The target was a DUF2293 domain-containing protein.

Target sequence: MSEESLVVSPTADPRLVRLPDGRTASPPKGWALLPPGDPGMTRRVKAAGPSWTVIEQKGRKKFSKGVWAPAAHIEAAKAELEVERADPAYARRREQDAARRVKKQDAYVHDFADSVFRLLRFSRTFHARAIELAAAVTAHATPVGSGTVARTERIPVEQRAEAAVIAWMRHQTTAYDDMKVARVKGARREVRRELAEISRAVLELHRRDVPHGVASCPLCSALARLPA

Starting minibinder sequence: MKEKIREQREEYRKKAEEQLDKFDETEEEFLRQLKEAKKAGDKEKYKEIKKRYDAFHNELANFEYMLVKKESEFEKLLQ

A model of the two together, with the target as the first chain:
């Protein structure tokens, strides 16, 4: 029996491996294969004693094909994990972590909507429109998921708010998604730039309290089309 | 000092242009896929592609905002 942990390669026979010195060998008596895919099991089994980690190299990438280890160590690790994962404290910690992530996301969403509303600076006449727009922009710009939290820590929410408004308006108040744009380098970028200036002019009407009808304003029309 | 800053701005603009070209190519592919799904009447496929398209546009909006901010920084340094 080997008292040394090894990294080995698979062979055509699943019960045989290629050792680092090139020899083909069977695992020691009393060893079993722990399949890949459970890092908690793998860590515990490797810590319990010598093991043979089966690595298959395909090109520059390495793939784990499992770990040969004493069967007793695998059984002990399995029993330990079953007890640990059944512990109410473990379940409670997972629930607390999930609740904390939800609370953190909700606070971010609220801050983003407030930032949009403040940056719009709509007149009192258009206050309801600003609330609607801030909500719509926020829903579009803050997709569900952990990646959103990481990005918000890198870019302050206030710095993103105008870009989010302009992007929302491009897709909701213009024909951008249906436009035929020449396949010339930079043409689509220029279209986005031009539409942004049009959108900024529309926002300015609401800041300057310029009267207009719902049907004649692309922003008010788009907001009226939102689901209740 | 200012000549070095102008050189840095030009290098930044070149790299930004390359990235914008990649965004443009990605957007054209999304629009092609959305058009095909709509023509085929495949509502579930259209919905799935639309989710990825919306996420793509959030990423593009963030990138374009960073470009505007970076240009503002260069303008301040060159005054």
């Amino acid at each position: 029996m080997s008292e040394e942990s090894l990294v080995v390669s698979p062979t055509a026979d699943p019960r045989l491996v290629r050792l680092p010195d090139g020899r083909t060998a069977s695992p020691p008596k009393g060893w079993a294969l722990l399949p890949p895919g459970d890092p908690g099991m793998t860590r515990r089994v490797k810590a319990a004693g010598p093991s043979w980690t089966v690595i298959e190299q395909k090109g520059r990438k390495k793939f784990s094909k499992g770990v040969w280890a004493p069967a007793a160590h695998i059984e002990a690790a399995k029993a330990e994990l079953e007890v640990e994962r059944a512990d109410p404290a473990y379940a409670r910690r997972r629930e607390q972590d999930a609740a904390r992530r939800v609370k953190k996301q909700d606070a971010y969403v609220h801050d983003f909507a407030d930032s949009v509303f403040r940056l719009l600076r709509f007149s009192r006449t258009f206050h309801a429109r600003a609330i609607e727009l801030a909500a719509a922009v926020t829903a579009h710009a803050t997709p569900v998921g952990s990646g959103t939290v990481a990005r918000t820590e890198r870019i302050p929410v206030e710095q993103r708010a105008e870009a989010a408004v302009i992007a929302w308006m491009r897709h909701q108040t213009t024909a951008y998604d249906d436009m035929k744009v020449a396949r010339v380098k930079g043409a689509r970028r220029e279209v986005r730039r031009e539409l942004a200036e049009i959108s900024r002019a529309v926002l300015e009407l609401h800041r300057r309290d310029v009267p207009h009808g719902v049907a004649s304003c692309p922003l008010c029309s788009a907001l009226a089309r939102l689901p209740a | 000092m200012k000549e070095k800053i102008r050189e840095q701005r030009e290098e930044y603009r070149k790299k930004a242009e390359e990235q914008l070209d990649k965004f443009d190519e990605t957007e054209e592919e999304f629009l092609r896929q959305l058009k095909e799904a709509k023509k085929a009447g495949d509502k579930e496929k259209y919905k799935e592609i639309k989710k990825r398209y919306d996420a793509f546009h959030n990423e593009l909006a963030n990138f374009e905002y960073m470009l505007v901010k970076k240009e503002s920084e260069f303008e301040k340094l060159l005054q």

Every structure and binding outcome described here was predicted by computation rather than measured.

Let's talk about E to D at binder position 28. The replacement did not appreciably change predicted binding. On helix 1, E28 formed a salt bridge with the target's R188, and D28 kept it despite being one carbon shorter. The flexible arginine could apparently reach either acid. The starting design remained the parent sequence, the best design so far and the basis for the next variant.

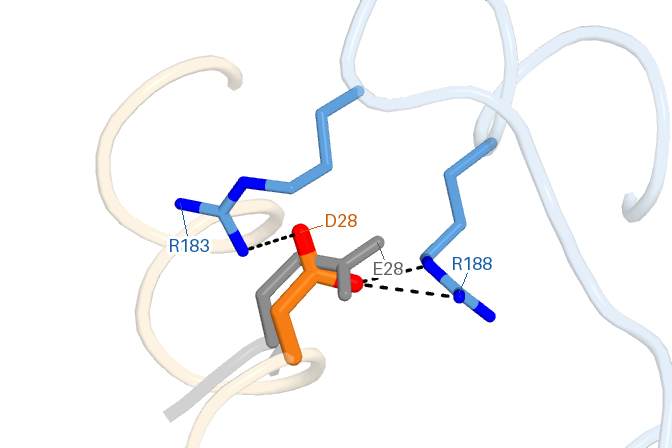
E to D at position 28, with the old side chain in gray, the new one in orange, and target residues R183 and R188 in blue. Only one of the repeated predictions is pictured each time, with dashes for its possible hydrogen bonds; the text goes by what most predictions agree on, which may be fewer bonds.

The next variant carried E to W at position 64 and underperformed the parent sequence in predicted binding. E64, on helix 2, had formed a salt bridge with the target's R192. With tryptophan there, the binder could not be placed reliably on the target. Losing the charge pair, adding a bulky ring, or both may have been responsible. E64 was retained.

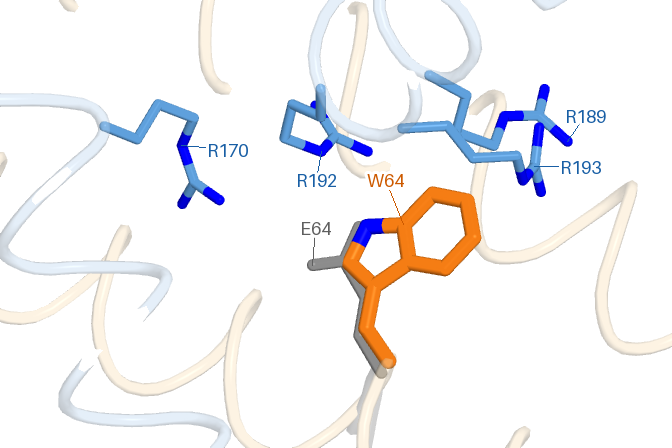
E to W at position 64, laid onto the parent's pose, with target residues R170, R189, R192 and R193.

Carrying H to S at position 57, the design was predicted to bind more strongly than the parent sequence. H57, on helix 2, had hydrogen-bonded to the target's R170 and H171 and rested against H171. Serine kept only the hydrogen bond to H171, and the binder's Y53 lost its bond to the target's D177. These losses did not explain the gain, though a small polar side chain may have fitted more comfortably than a ring. S57 was carried forward.

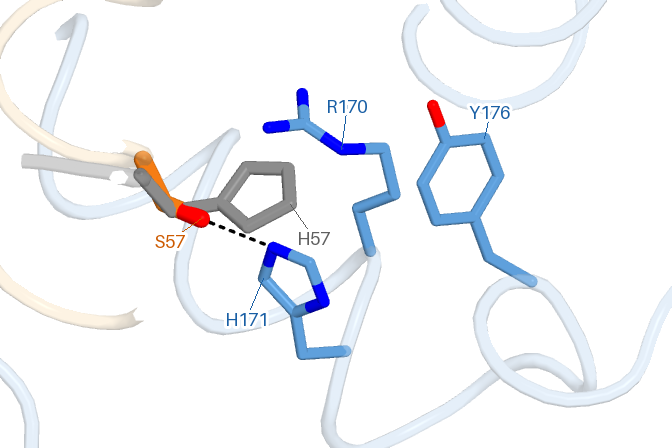
H to S at position 57, with target residues R170, H171 and Y176.

With D to N at position 54, computed binding was better. The aspartate on helix 2 had lain against the target's H140, and asparagine added a hydrogen bond to that contact. An amide is about the size of a carboxylate but is neutral and can donate hydrogen bonds, which may have suited this histidine. Nearby, the binder's N58 gained contact with the target's A141, while its Y65 lost a hydrogen bond to the target's Q159. N54 joined the parent sequence.

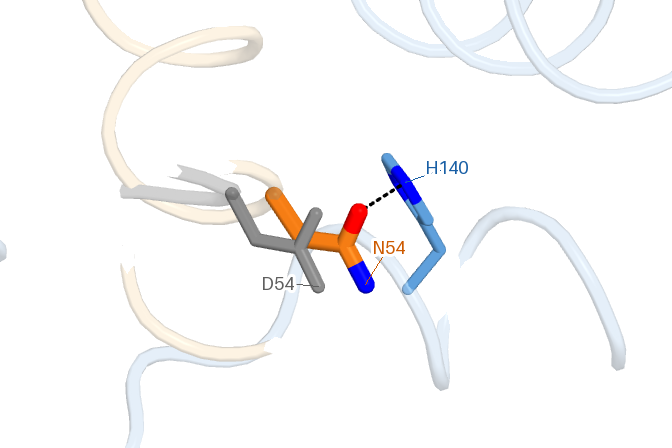
D to N at position 54, with target residue H140.

Following D to E at position 21, L to I at position 31, N to L at position 54 and E to Q at position 64, the binder was expected to bind about as strongly as before. On helix 1, position 21 lost its salt bridges to the target's K185 and R189, while position 31 still only grazed the target. On helix 2, Q64 gave up the salt bridge to the target's R192, and L54 traded a hydrogen bond for broader packing against the target's H140, A167, W168 and H171.

The binder also shifted, bringing its K38 into a salt bridge with the target's D178. The new contacts may have offset the lost ones, but no replacement could be judged separately, and none was kept.

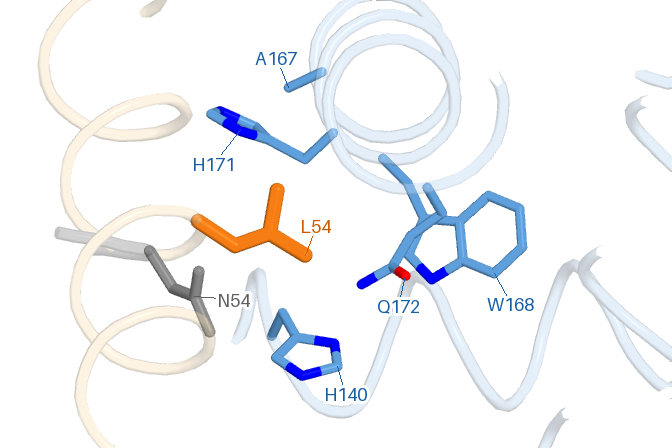
N to L at position 54, with target residues H140, A167, W168, H171 and Q172.

Introduced into the parent sequence, E to N at position 64 greatly loosened predicted binding. Glutamate had both packed against the target's R192 and paired with its charge, whereas the variant had no dependable bound arrangement. Asparagine is shorter and neutral, so it probably could not sustain that interaction. Neutral glutamine had been tolerated, but only alongside other replacements and a shifted pose. The parent sequence kept E64.

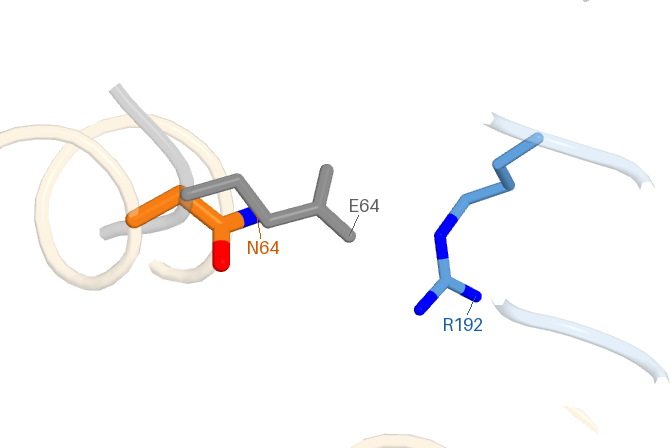
E to N at position 64, with target residue R192.

Consider next E to D at position 27, A to V at position 55, E to D at position 59 and L to V at position 67. Together they helped predicted binding greatly. On helix 1, D27 preserved the hydrogen bond and packing with the target's Y176, but its salt bridge went to the target's R188 instead of R192. On helix 2, V55 reached the target's P143, where alanine had made no lasting contact. Positions 59 and 67 had no steady partner before or after.

The nonpolar contact with proline and the rearranged charge pairs were both plausible contributors, although neither was tested alone. All four replacements were carried forward.

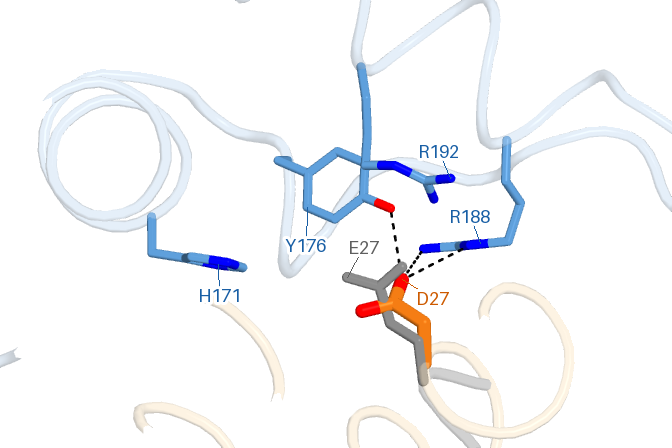
E to D at position 27, with target residues H171, Y176, R188 and R192.

A variant combining L to Y at position 31, L to R at position 60 and E to K at position 64 fell far below the parent sequence in modelled binding. In the parent, L31 lay against the target's D177, while L60 and E64 both engaged the target's R192. No trustworthy pose emerged for the variant. Two new positive side chains beside that arginine could have repelled it, though the larger ring at position 31 may also have mattered. The variant was set aside.

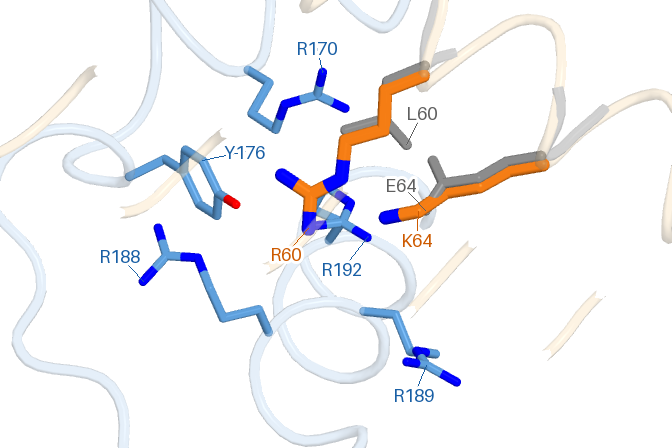
E to K at position 64 and L to R at position 60, laid onto the parent's pose, with target residues including R170, R189 and R192.

Carrying N to A at position 62, the binder was predicted to be little different from the parent sequence. N62, on helix 2, had only brushed the target's I155, Q159, R160 and A163, and alanine remained in light contact with I155 and A163. The amide therefore seemed to contribute little in this setting. The parent sequence stayed as it was.

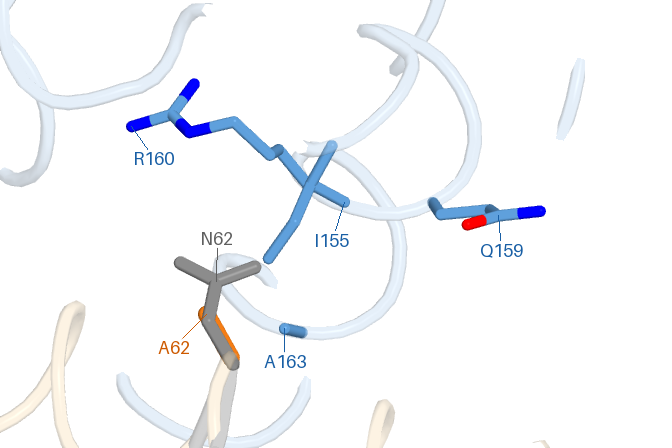
N to A at position 62, with target residues I155, Q159, R160 and A163.

Under the combination of D to R at position 21, K to R at position 51, S to K at position 57 and N to D at position 62, computed binding was far worse. D21 had formed salt bridges with the target's K185 and R189, K51 had leaned on the target's P143, and S57 had hydrogen-bonded to the target's H171. N62 had made only glancing contacts.

The variant's placement was too uncertain to reveal new contacts. Reversing the charge at position 21 and putting a long side chain at position 57 were both reasonable suspects, but their effects could not be separated from the rest. None of these replacements was kept.

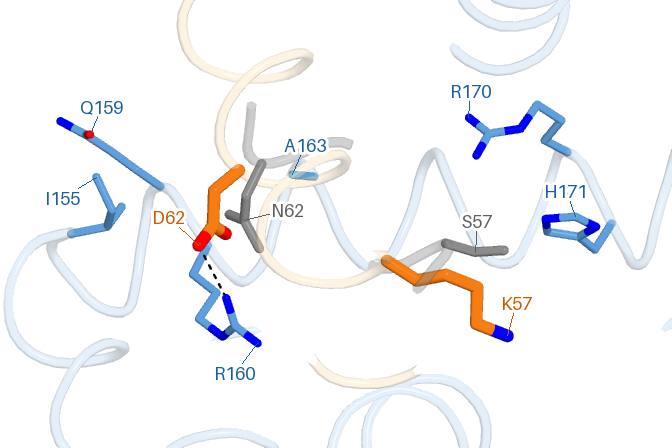
N to D at position 62 and S to K at position 57, with target residues including Q159, R160, R170 and H171.

Following L to W at position 31, the binder was expected to bind much more weakly. Like leucine, tryptophan packed against the target's D177. Elsewhere on helix 1, however, D21 and D27 lost their packing with the target's K185 and Y176, respectively, and E28 lost a salt bridge to the target's R183. The large ring may have disturbed the seating of this helix, and a new hydrogen bond from the binder's S57 to the target's R170 evidently did not compensate. L31 stayed.

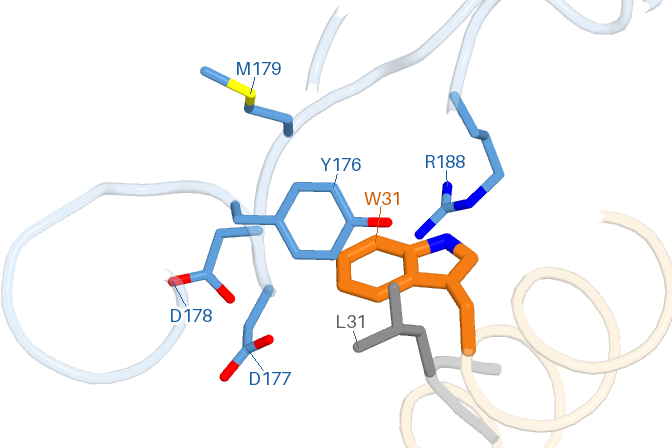
L to W at position 31, with target residues Y176, D177, D178, M179 and R188.

Built into the parent sequence together, L to F at position 20, K to R at position 50 and N to V at position 58 tightened predicted binding. F20, on helix 1, rested against the target's R189 as leucine had, and R50, on helix 2, preserved a salt bridge to the target's D177.

Farther along helix 2, N58 had hydrogen-bonded to the target's H140 and touched A141. Valine lost that bond but nestled among the target's A141, R160, A163 and A164. A compact nonpolar side chain plausibly suited this alanine-rich patch, although the gain could be assigned only to the group. The binder's S57 and N62 also gained hydrogen bonds to the target's H140 and Q159, respectively. All three replacements were carried forward.

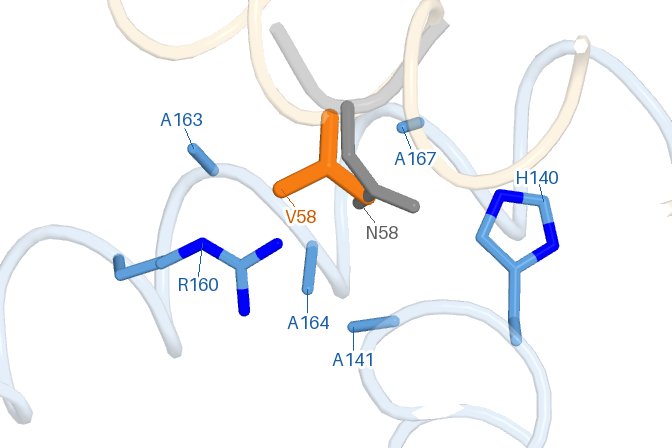
N to V at position 58, with target residues including H140, A141, R160, A163 and A164.

Let's turn to F to E at position 20. It left predicted binding essentially unchanged. Glutamate maintained the packing against the target's R189 and added a salt bridge to it, but the binder's E17 lost its own bridge to the same arginine. One acid seemed simply to have taken over from another. The parent sequence retained F20.

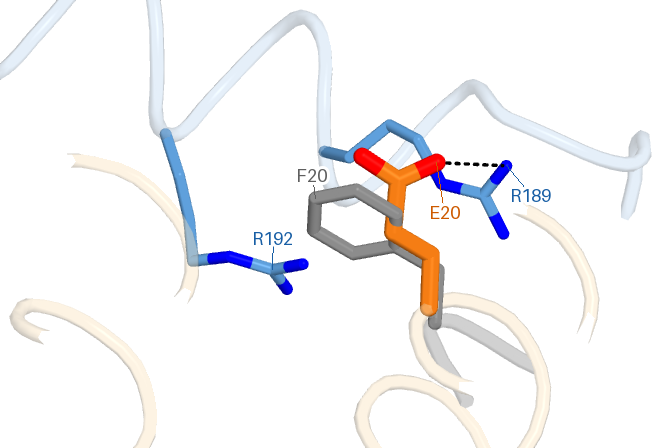
F to E at position 20, with target residues R189 and R192.

The variant with S to L at position 57 underperformed the parent sequence by a wide margin in modelled binding. Serine had hydrogen-bonded to the target's H140, whereas leucine pressed against the target's H171. The binder moved, and its K51 lost contact with the target's P143 and V144, while its N54 lost a backbone hydrogen bond with H140. Together with the earlier histidine result, this suggested that the site had little room for a large side chain. S57 was retained.

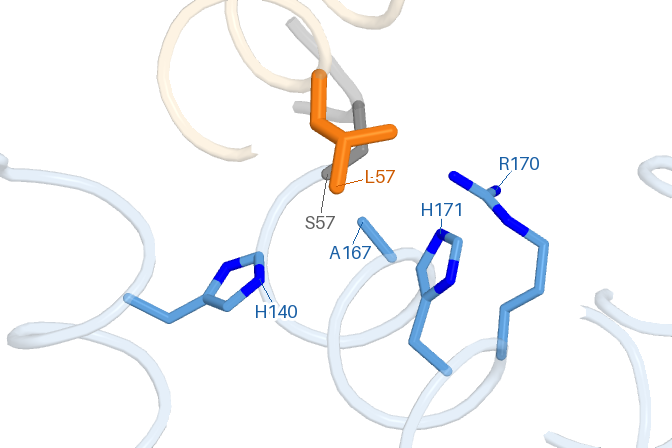
S to L at position 57, with target residues H140, A167, R170 and H171.

Carrying L to R at position 60 alone, the design was predicted to be a far weaker binder than the parent sequence. Leucine, on helix 2, had offered an uncharged surface to the target's R192. Arginine still packed there but brought its positive charge close to the target's R170 and R192, making repulsion a likely cause. The binder's K51 also lost its hold on the target loop at P143 and V144. The replacement was not kept.

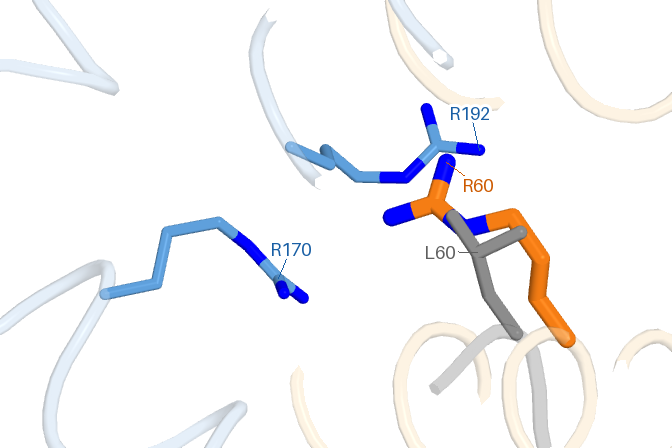
L to R at position 60, with target residues R170 and R192.

The best design overall was the parent sequence established by the joint replacements at positions 20, 50 and 58. It differed from the start in carrying F20, D27, R50, N54, V55, S57, V58, D59 and V67, and its predicted binding was far better.

Final sequence: MKEKIREQREEYRKKAEEQFDKFDETDEEFLRQLKEAKKAGDKEKYKEIRKRYNVFSVDLANFEYMVVKKESEFEKLLQ

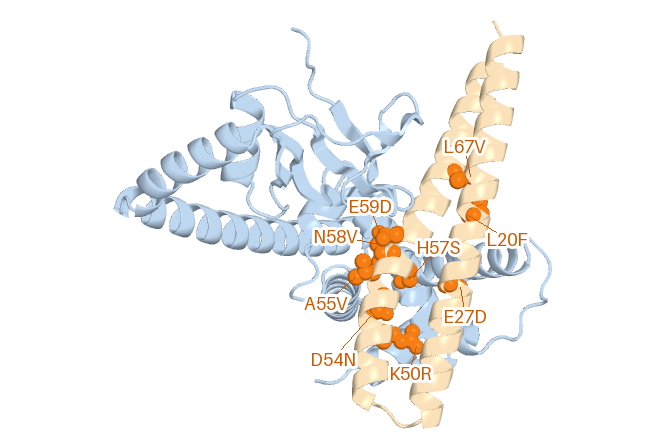
The whole final complex, with the target in pale blue, the binder in pale orange and the side chains that differ from the start as orange spheres.

On helix 1, the predictions favored an acidic face opposite the target's basic residues. In the confidently modelled final complex, the binder's E17, D21, D24 and D27 formed salt bridges across the target's K185, R188, R189 and R192, and D27 also hydrogen-bonded to the target's Y176. Position 20 accepted either phenylalanine or glutamate, and position 28 had accepted either acid. On helix 2, glutamate at position 64 and uncharged leucine at position 60 were the favored partners for the target's R192.

Elsewhere on helix 2, the predictions favored a small polar residue at position 57 and a neutral amide over an acid at position 54, both beside the target's H140. Compact nonpolar valines at positions 55 and 58 met the target's P143 and its alanine-rich patch, though both arrived in groups of replacements. The binder's R50 and D59 supplied opposite charges to the target's D177 and R151. The changes to avoid, by these predictions, were bulk at position 57, a large ring at position 31, positive charge facing the target's arginines, and removal of the acid at position 64 without compensating contacts.